# Side-chain swaps in a minibinder against an ACT domain-containing protein

The target was an ACT domain-containing protein from Marispirochaeta aestuarii.

Target sequence: MGDYFVFTAIGTDRVGIVDEIAAVLEAENCNIEESRMAVLGTEFSVMLLASGGQGIVQILEKDLPDIGDKLGLHVQIRPTRAPRGSSEGRPYSIEAISLDAPGIMHAVTAVLKRAGVNIEEISTETTSAPWTGATMFQMRGTLIVPREVHIAELRDQLENLEHERDIDIVLKPLNR

Starting binder sequence: NRIAELMEKIEKIIKDNPDDEDMQQDYRIFMVMFKNKMRKAEENGGGGDKEEDERKIIKLLIQFLEYLFRKLRQR

Computed backbone of the complex, before any changes:
């Protein structure tokens, strides 16, 4: 495996779109290392980490307009490096539940930013409480906590946020 | 008082079902709502709607307690 790249695509969702993207990359003998894909509204979006032989990024950049046309998607490619695994970071899961109020995502992520904690993945959704039908905001994610960060201090900062806002936050070690 | 009595009933059900993950999650959601209403009632303390705030809190407690009983019957 020589060259690493990130491939992104966005456009109107349709049946088979994931398989078509995979086929394009397999035709170029690329290996998909990681991916994140979602449909939000009527739009499909994907971000892939992949690798291929030396020069693969240049080949794909040349072909990118044709790839985009064939898939019916807006596509981009960015060269990158092999993942530099740092065993110093510790994975954690985070969940937050609150009333559907503006700014809750920013409030939580601001605490994480001040603590120097990286967010690996985050998703949000609205849910309804079955007993009232009231709308609730829910956030879930995975964090990489650097070894120099004291987890007890992070927990204290999140607890302060819980008291300042009507939010419930759970932070747990993630075993993987 | 009435709020405390209803909360005790709710908390007993939650405590008695520690392995019911859905119920534990439902309680987390309920507590966010309850704390919000309690805080708003405190902000209105001395205002003209004290009895209405209390009725809203009691309504929430009753709604959640009825929901918990329905879940227990469906087991």
């Amino acid at each position: 495996m020589g060259d690493y790249f990130v491939f992104t695509a966005i456009g109107t969702d349709r049946v088979g779109i994931v398989d078509e993207i995979a086929a394009v990359l397999e035709a170029e003998n690329c290996n998909i290392e990681e991916s994140r894909m979602a449909v939000l509204g009527t739009e499909f979006s994907v971000m892939l980490l992949a690798s291929g032989g030396q020069g693969i990024v240049q080949i794909l950049e040349k072909d990118l307009p044709d790839i985009g046309d064939k898939l019916g998607l807006h596509v981009q490619i960015r060269p990158t490096r092999a993942p530099r695994g740092s065993s110093e970071g510790r994975p954690y899961s985070i969940e937050a539940i609150s009333l559907d109020a503006p700014g809750i995502m920013h409030a939580v992520t601001a605490v994480l930013k001040r603590a120097g904690v990286n967010i690996e993945e985050i998703s949000t959704e609205t849910t309804s409480a079955p007993w009232t039908g009231a709308t609730m905001f829910q956030m879930r994610g995975t964090l990489i906590v650097p070894r120099e960060v004291h987890i007890a201090e992070l927990r204290d900062q999140l607890e302060n946020l819980e008291h300042e806002r009507d939010i419930d936050i759970v932070l747990k070690p993630l075993n993987r | 008082n009435r709020i405390a009595e209803l909360m005790e009933k709710i908390e007993k059900i939650i405590k008695d079902n520690p392995d019911d993950e859905d119920m534990q999650q439902d309680y987390r959601i309920f507590m966010v709502m309850f704390k919000n209403k309690m805080r708003k009632a405190e902000e209105n303390g001395g205002g003209g709607d004290k009895e209405e705030d209390e009725r809203k809190i009691i309504k929430l407690l009753i709604q959640f307690l009825e929901y918990l009983f329905r879940k227990l019957r469906q087991r």

All structures were generated by a model, and effects on binding were predicted from those interfaces, not measured.

## 1. I29M

The I29M swap was predicted to be helpful, and this design replaced the starting binder as the running best. Ile29, in the binder's second helix, lay against target Ile97, Trp131 and Met136, and Met29 kept the same partners. Nearby, binder Val32 gained contact with target Asp168, and binder Arg39 settled against target Asp166. The longer, unbranched methionine may have adapted better to this hydrophobic patch.

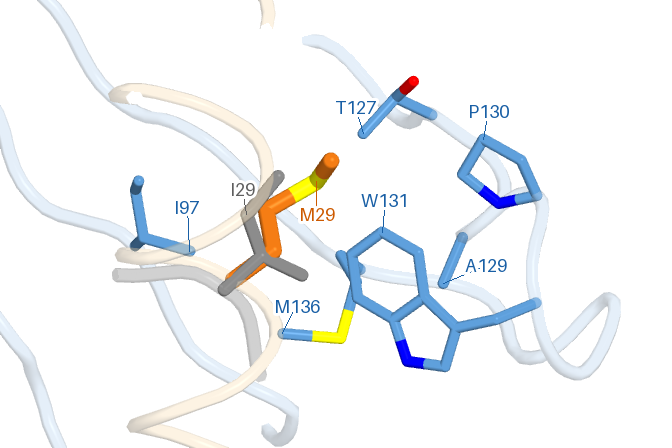
I29M beside target Ile97, Trp131 and Met136, with the old side chain in gray, the new one in orange and target residues in blue. Only one of the repeated predictions is pictured each time, with dashes for its possible hydrogen bonds; some don't hold up in repeat predictions, and the text doesn't count them.

## 2. F64L

Computed binding went down with F64L, and the swap was dropped. Phe64, in the binder's third helix, rested against Trp131 in a target loop. Leu64 still reached that tryptophan, and binder Gln63 came into contact with it too. A smaller aliphatic group probably covered the flat indole ring less well than phenylalanine did.

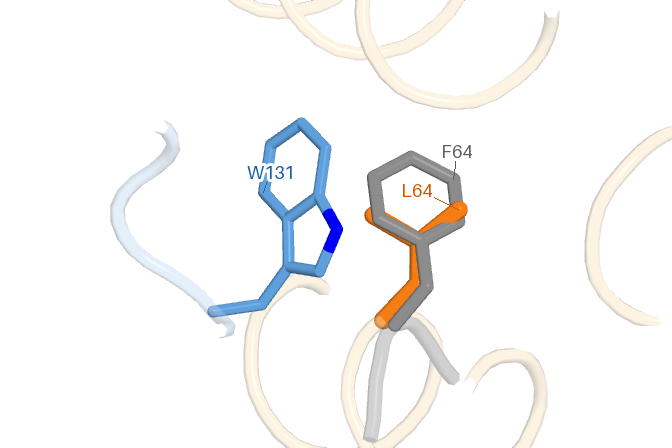
F64L next to target Trp131.

## 3. F64S

At the same position, F64S was predicted to be very harmful, so Phe64 stayed. Ser64 formed a hydrogen bond to target Trp131 in place of the nonpolar contact, and binder Val32 lost touch with target Asp168. Together with the leucine result, this suggested that the position rewarded a broad hydrophobic surface, for which a hydrogen bond was a poor substitute.

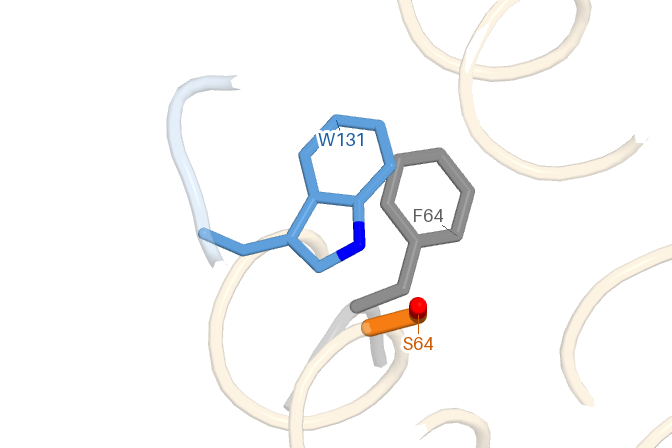
F64S next to target Trp131.

## 4. K35H

K35H left computed binding about level and was not kept. Lys35, in the binder's second helix, only grazed target Asp166, and His35 had no consistent partner on the target. Although lysine can pair with aspartate, this one was apparently too peripheral to contribute much.

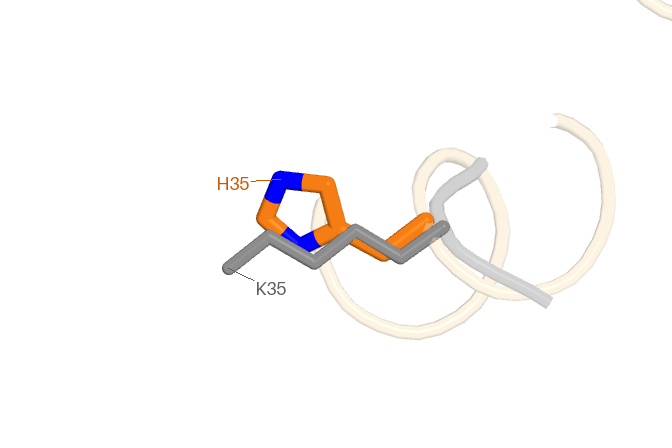
K35H, with no target residue near enough to be drawn.

## 5. R28W+Q63Y

The R28W+Q63Y design was predicted to be harmful to binding, and neither swap was retained. Arg28, in the binder's second helix, had formed salt bridges with target Glu95 and Asp168 while lying against Ile97 and Val170. Trp28 touched all of these, reached target Ala96 and hydrogen-bonded to Asp168, but its neutral ring could not form salt bridges. Binder Val32 also lost contact with target Ser98 and Asp168, and binder Arg39 no longer nestled against target Asp166.

In the third helix, binder Tyr63 skimmed target Trp131 and Thr132 much as glutamine had. The lost charge pairing was thus the likelier cause, although this design did not separate the swaps.

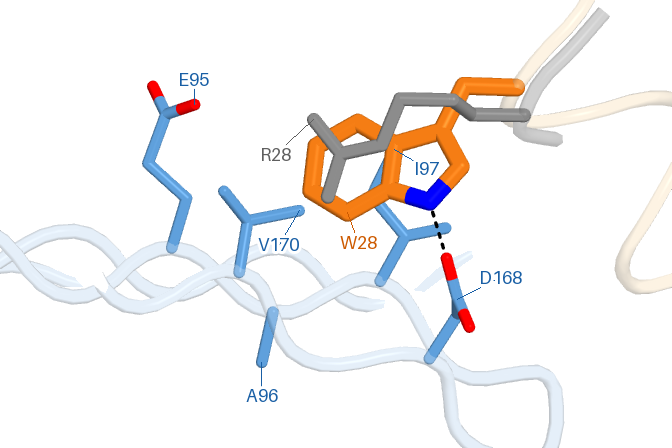
R28W among target Glu95, Ala96, Ile97, Asp168 and Val170.

## 6. G45K+R70E

Together, G45K+R70E were predicted to be harmless but brought no gain, leaving the running best unchanged. Binder position 45 lay in a loop and position 70 in the third helix. Neither engaged the target steadily before or after, which probably explained why the altered charges mattered so little.

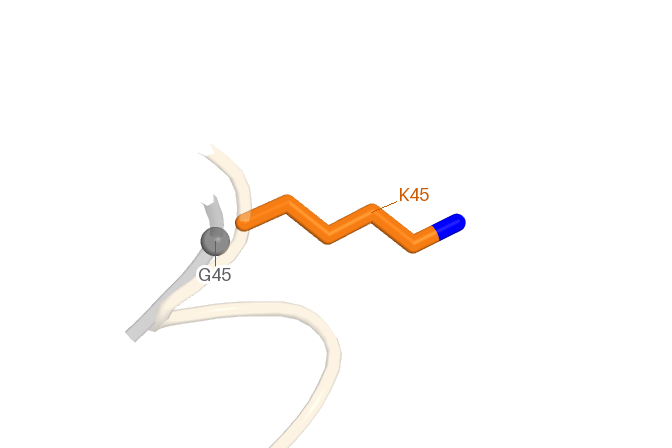
G45K, with no target residue within drawing distance.

## 7. M33Q+N36H

Computed binding hardly moved with M33Q+N36H, both in the binder's second helix, and the pair was set aside. Met33 had made nonpolar contacts with target Ala129, Trp131 and Met136. Gln33 stayed against Met136 and formed hydrogen bonds to target Trp131 and Thr132. His36 reproduced the role of Asn36, touching target Leu99 and hydrogen-bonding to Asp166.

Elsewhere, binder Arg39 gained a hydrogen bond to the backbone of target His163, and binder Gln63 met target Trp131. The new interactions may have roughly offset the lost hydrophobic contact.

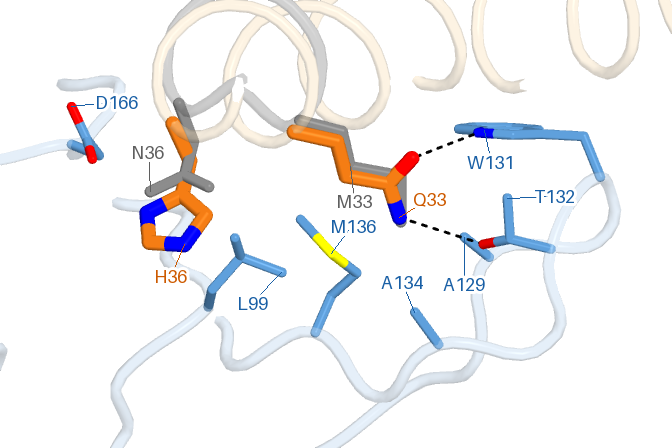
M33Q+N36H with target Leu99, Trp131, Thr132, Met136 and Asp166.

## 8. M33E+Q63L

With M33E+Q63L, computed binding went up, and both swaps joined I29M in the running best. Whereas binder Met33 had leaned on target Ala129, Trp131 and Met136, Glu33 hydrogen-bonded to target Trp131 and Thr132 and fitted against Thr132 and Ala134. Binder Leu63 made a definite contact with Trp131, which Gln63 had only brushed. Binder Val32 lost its contact with target Asp168.

A carboxylate can accept hydrogen bonds from an indole NH or a threonine hydroxyl, while leucine can cover an aromatic ring. The pair may therefore have served both the polar and nonpolar parts of this loop. Neither swap was tested alone, and Gln33 had bonded to the same partners in design 7 without a net gain, so the benefit could not be assigned to those bonds alone.

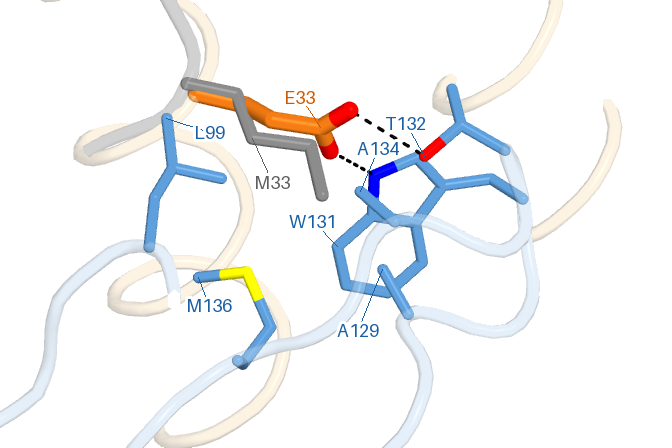
M33E with target Ala129, Trp131, Thr132, Ala134 and Met136.

## 9. N1S

N1S was predicted to be harmless, with no advantage over the running best, and was not adopted. The residue sat in a loop at the binder's amino terminus, where neither asparagine nor serine made lasting contact with the target.

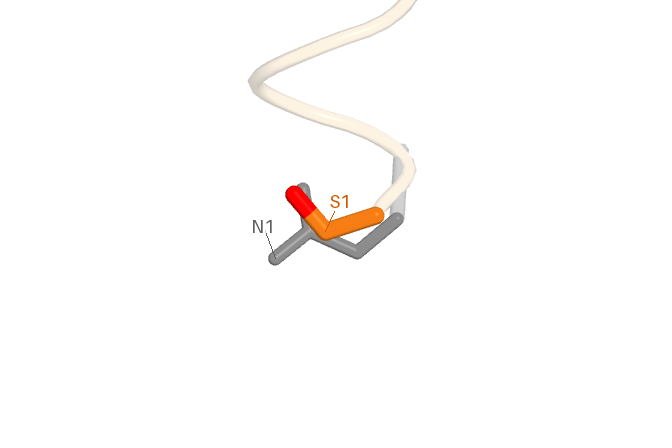
N1S, with no target residue close enough to appear.

## 10. F30Q+Y67W

Computed binding went down sharply with F30Q+Y67W, and the design was discarded. In the running best, Phe30 in the second helix touched target Trp131, and Tyr67 in the third lay against target Pro130 and Trp131. The variant could not be placed reliably on the target, so its contacts were unknown. Removing an aromatic ring at position 30, enlarging one at 67, or both may have disrupted the fit around the target loop.

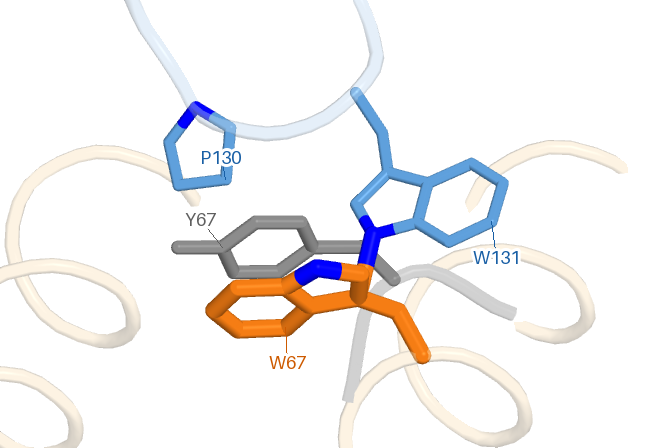
Y67W beside target Pro130 and Trp131.

## 11. M29T+V32E

The M29T+V32E pair was predicted to be strongly harmful and was not carried forward. In the binder's second helix, Met29 had by this stage contacted target Ile97, Ala129, Trp131 and Met136, and Val32 had sat against target Ile97, Ser98 and Met136. The model found no dependable arrangement for the new complex. Threonine may have been too short and polar for the patch, and glutamate would have brought a charge onto a largely nonpolar surface, but their separate effects were unresolved.

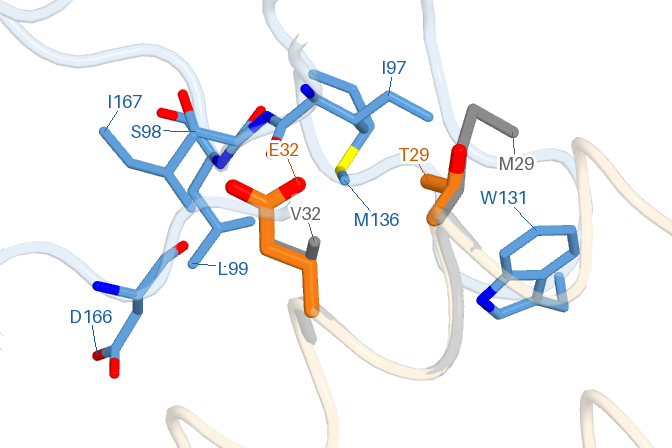
M29T+V32E laid onto the earlier design's pose, near target Ile97, Ser98, Trp131, Met136 and Asp166.

## 12. R28D

R28D drove computed binding far down, and Arg28 was retained. The binder's arginine had paired with target Glu95 and Asp168 and rested on Ile97, whereas the position of the aspartate variant on the target was uncertain. A short, negative side chain would be expected to forfeit the salt bridges and repel the acidic residues. This agreed with the milder predicted loss in design 5, which placed a neutral residue here.

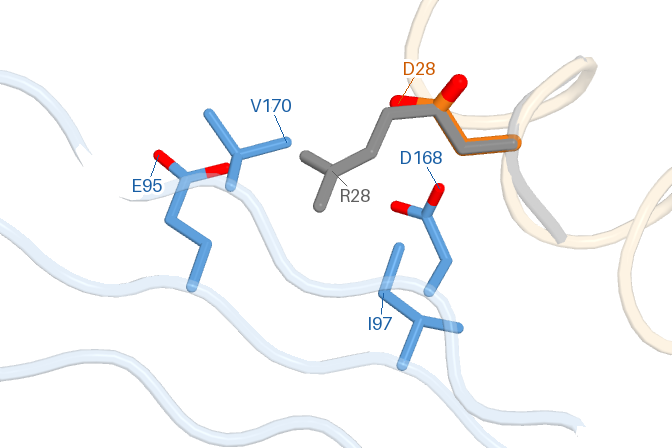
R28D laid onto the earlier design's pose, near target Glu95, Ile97, Asp168 and Val170.

## 13. F30Y+V32A

For F30Y+V32A, the prediction was a large fall in binding, so the running best stood. Binder Phe30 had adjoined target Trp131, and binder Val32 had covered target Ile97, Ser98 and Met136. No trustworthy binding geometry emerged for the variant. Alanine may have left a gap over the target strands, or the tyrosine hydroxyl may have fitted poorly beside the tryptophan, and either swap could have dominated.

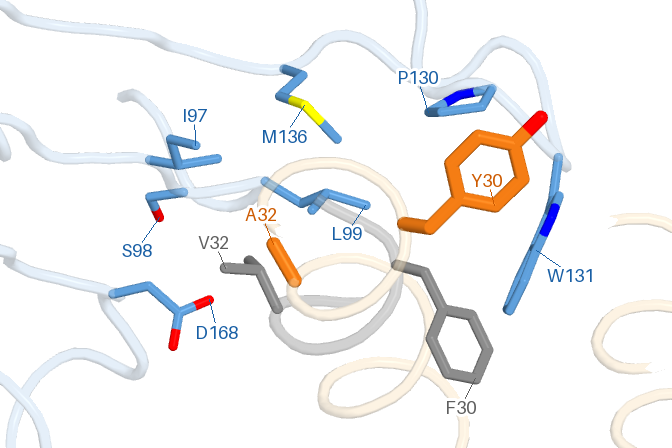
F30Y+V32A with target Ile97, Ser98, Trp131 and Met136.

## 14. Q25N

Q25N made little difference to computed binding and was left out. Gln25, in the binder's second helix, had only glancing contact with target Glu95, Ile97, Gln138 and Arg140. The shorter Asn25 remained marginally in touch with all but Glu95, consistent with a position on the rim of the interface.

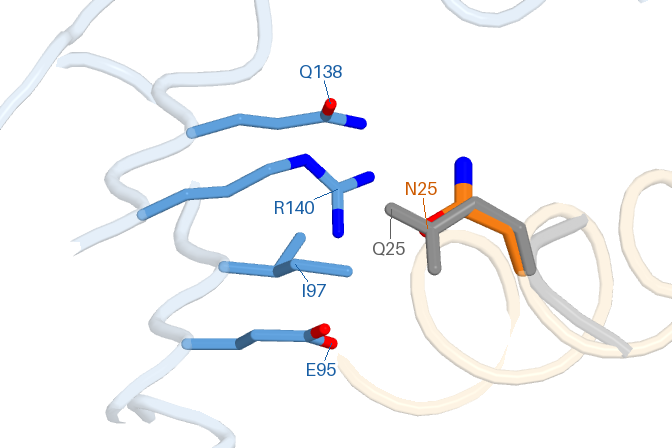
Q25N near target Glu95, Ile97, Gln138 and Arg140.

## 15. V32L

The V32L swap was predicted to be harmful, and the binder kept Val32. Like valine, Leu32 touched target Ile97 and Ser98, but it lost Met136 and extended to Leu99, Asp166, Ile167 and Asp168. Binder Glu33 picked up contact with target Met136. The wider reach did not mean a better fit, perhaps because leucine crowded the site or shielded the target's aspartates from water without offering them a polar partner.

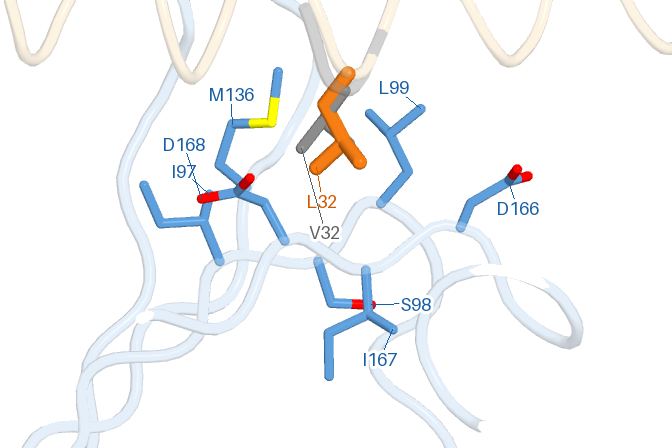
V32L among target Ile97, Ser98, Leu99, Met136, Asp166 and Asp168.

## 16. K9R+Q25H

Computed binding stayed about the same with K9R+Q25H, and neither swap was kept. Position 9, in the binder's first helix, had no stable target contact as lysine or arginine. Binder His25 engaged more closely than glutamine had, lying against target Ile97 and hydrogen-bonding to Gln138. Binder Val32 exchanged target Met136 for Asp168, while binder Glu33 gained Met136. The contacts did not explain the lack of a net gain.

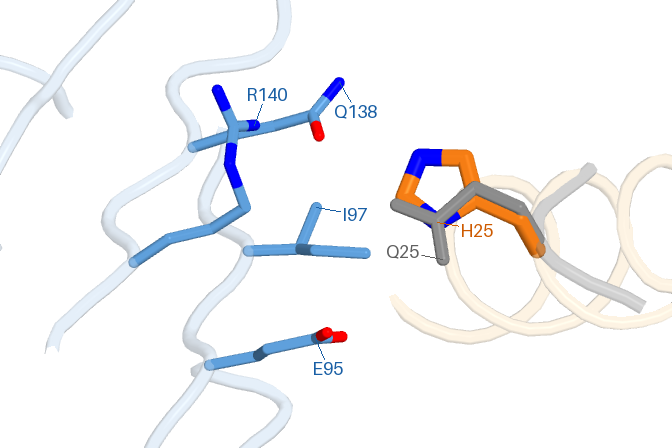
Q25H near target Glu95, Ile97, Gln138 and Arg140.

## The resulting binder and the target's preferences

The overall best was design 8, carrying I29M+M33E+Q63L. Its predicted binding was far better than that of the starting binder, and its interface was modelled with confidence.

Final binder sequence: NRIAELMEKIEKIIKDNPDDEDMQQDYRMFMVEFKNKMRKAEENGGGGDKEEDERKIIKLLILFLEYLFRKLRQR

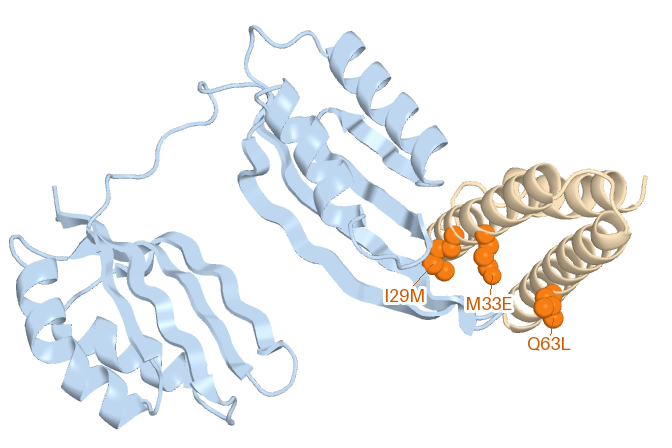
The whole final complex, with the target in pale blue, the binder in pale orange and side chains that differ from the start as orange spheres.

The predictions favored a binder that surrounded target Trp131, here with Asp26, Met29, Phe30, Leu63, Phe64 and Tyr67. At binder position 64, phenylalanine was preferred to leucine and greatly preferred to serine. A hydrogen-bonding glutamate at 33, facing target Trp131 and Thr132, was favored in combination with a hydrophobic leucine at 63.

Over target Ile97 and Met136, the predictions favored a flexible, nonpolar methionine at binder position 29 and a compact valine at 32. The adjacent acidic residues called for complementary partners: binder Arg28 for target Glu95 and Asp168, with binder Asn36 and Arg39 supplying a hydrogen bond and a salt bridge to target Asp166.

The binder changes to avoid, by prediction, were a negative charge at 28, a smaller nonaromatic residue at 64 and the bulkier leucine at 32. The pairs R28W+Q63Y, F30Q+Y67W, M29T+V32E and F30Y+V32A were also disfavored, without any one swap being isolated. The swaps tried at positions 1, 9, 25, 35, 45 and 70, on or beyond the rim of the interface, left computed binding essentially unchanged.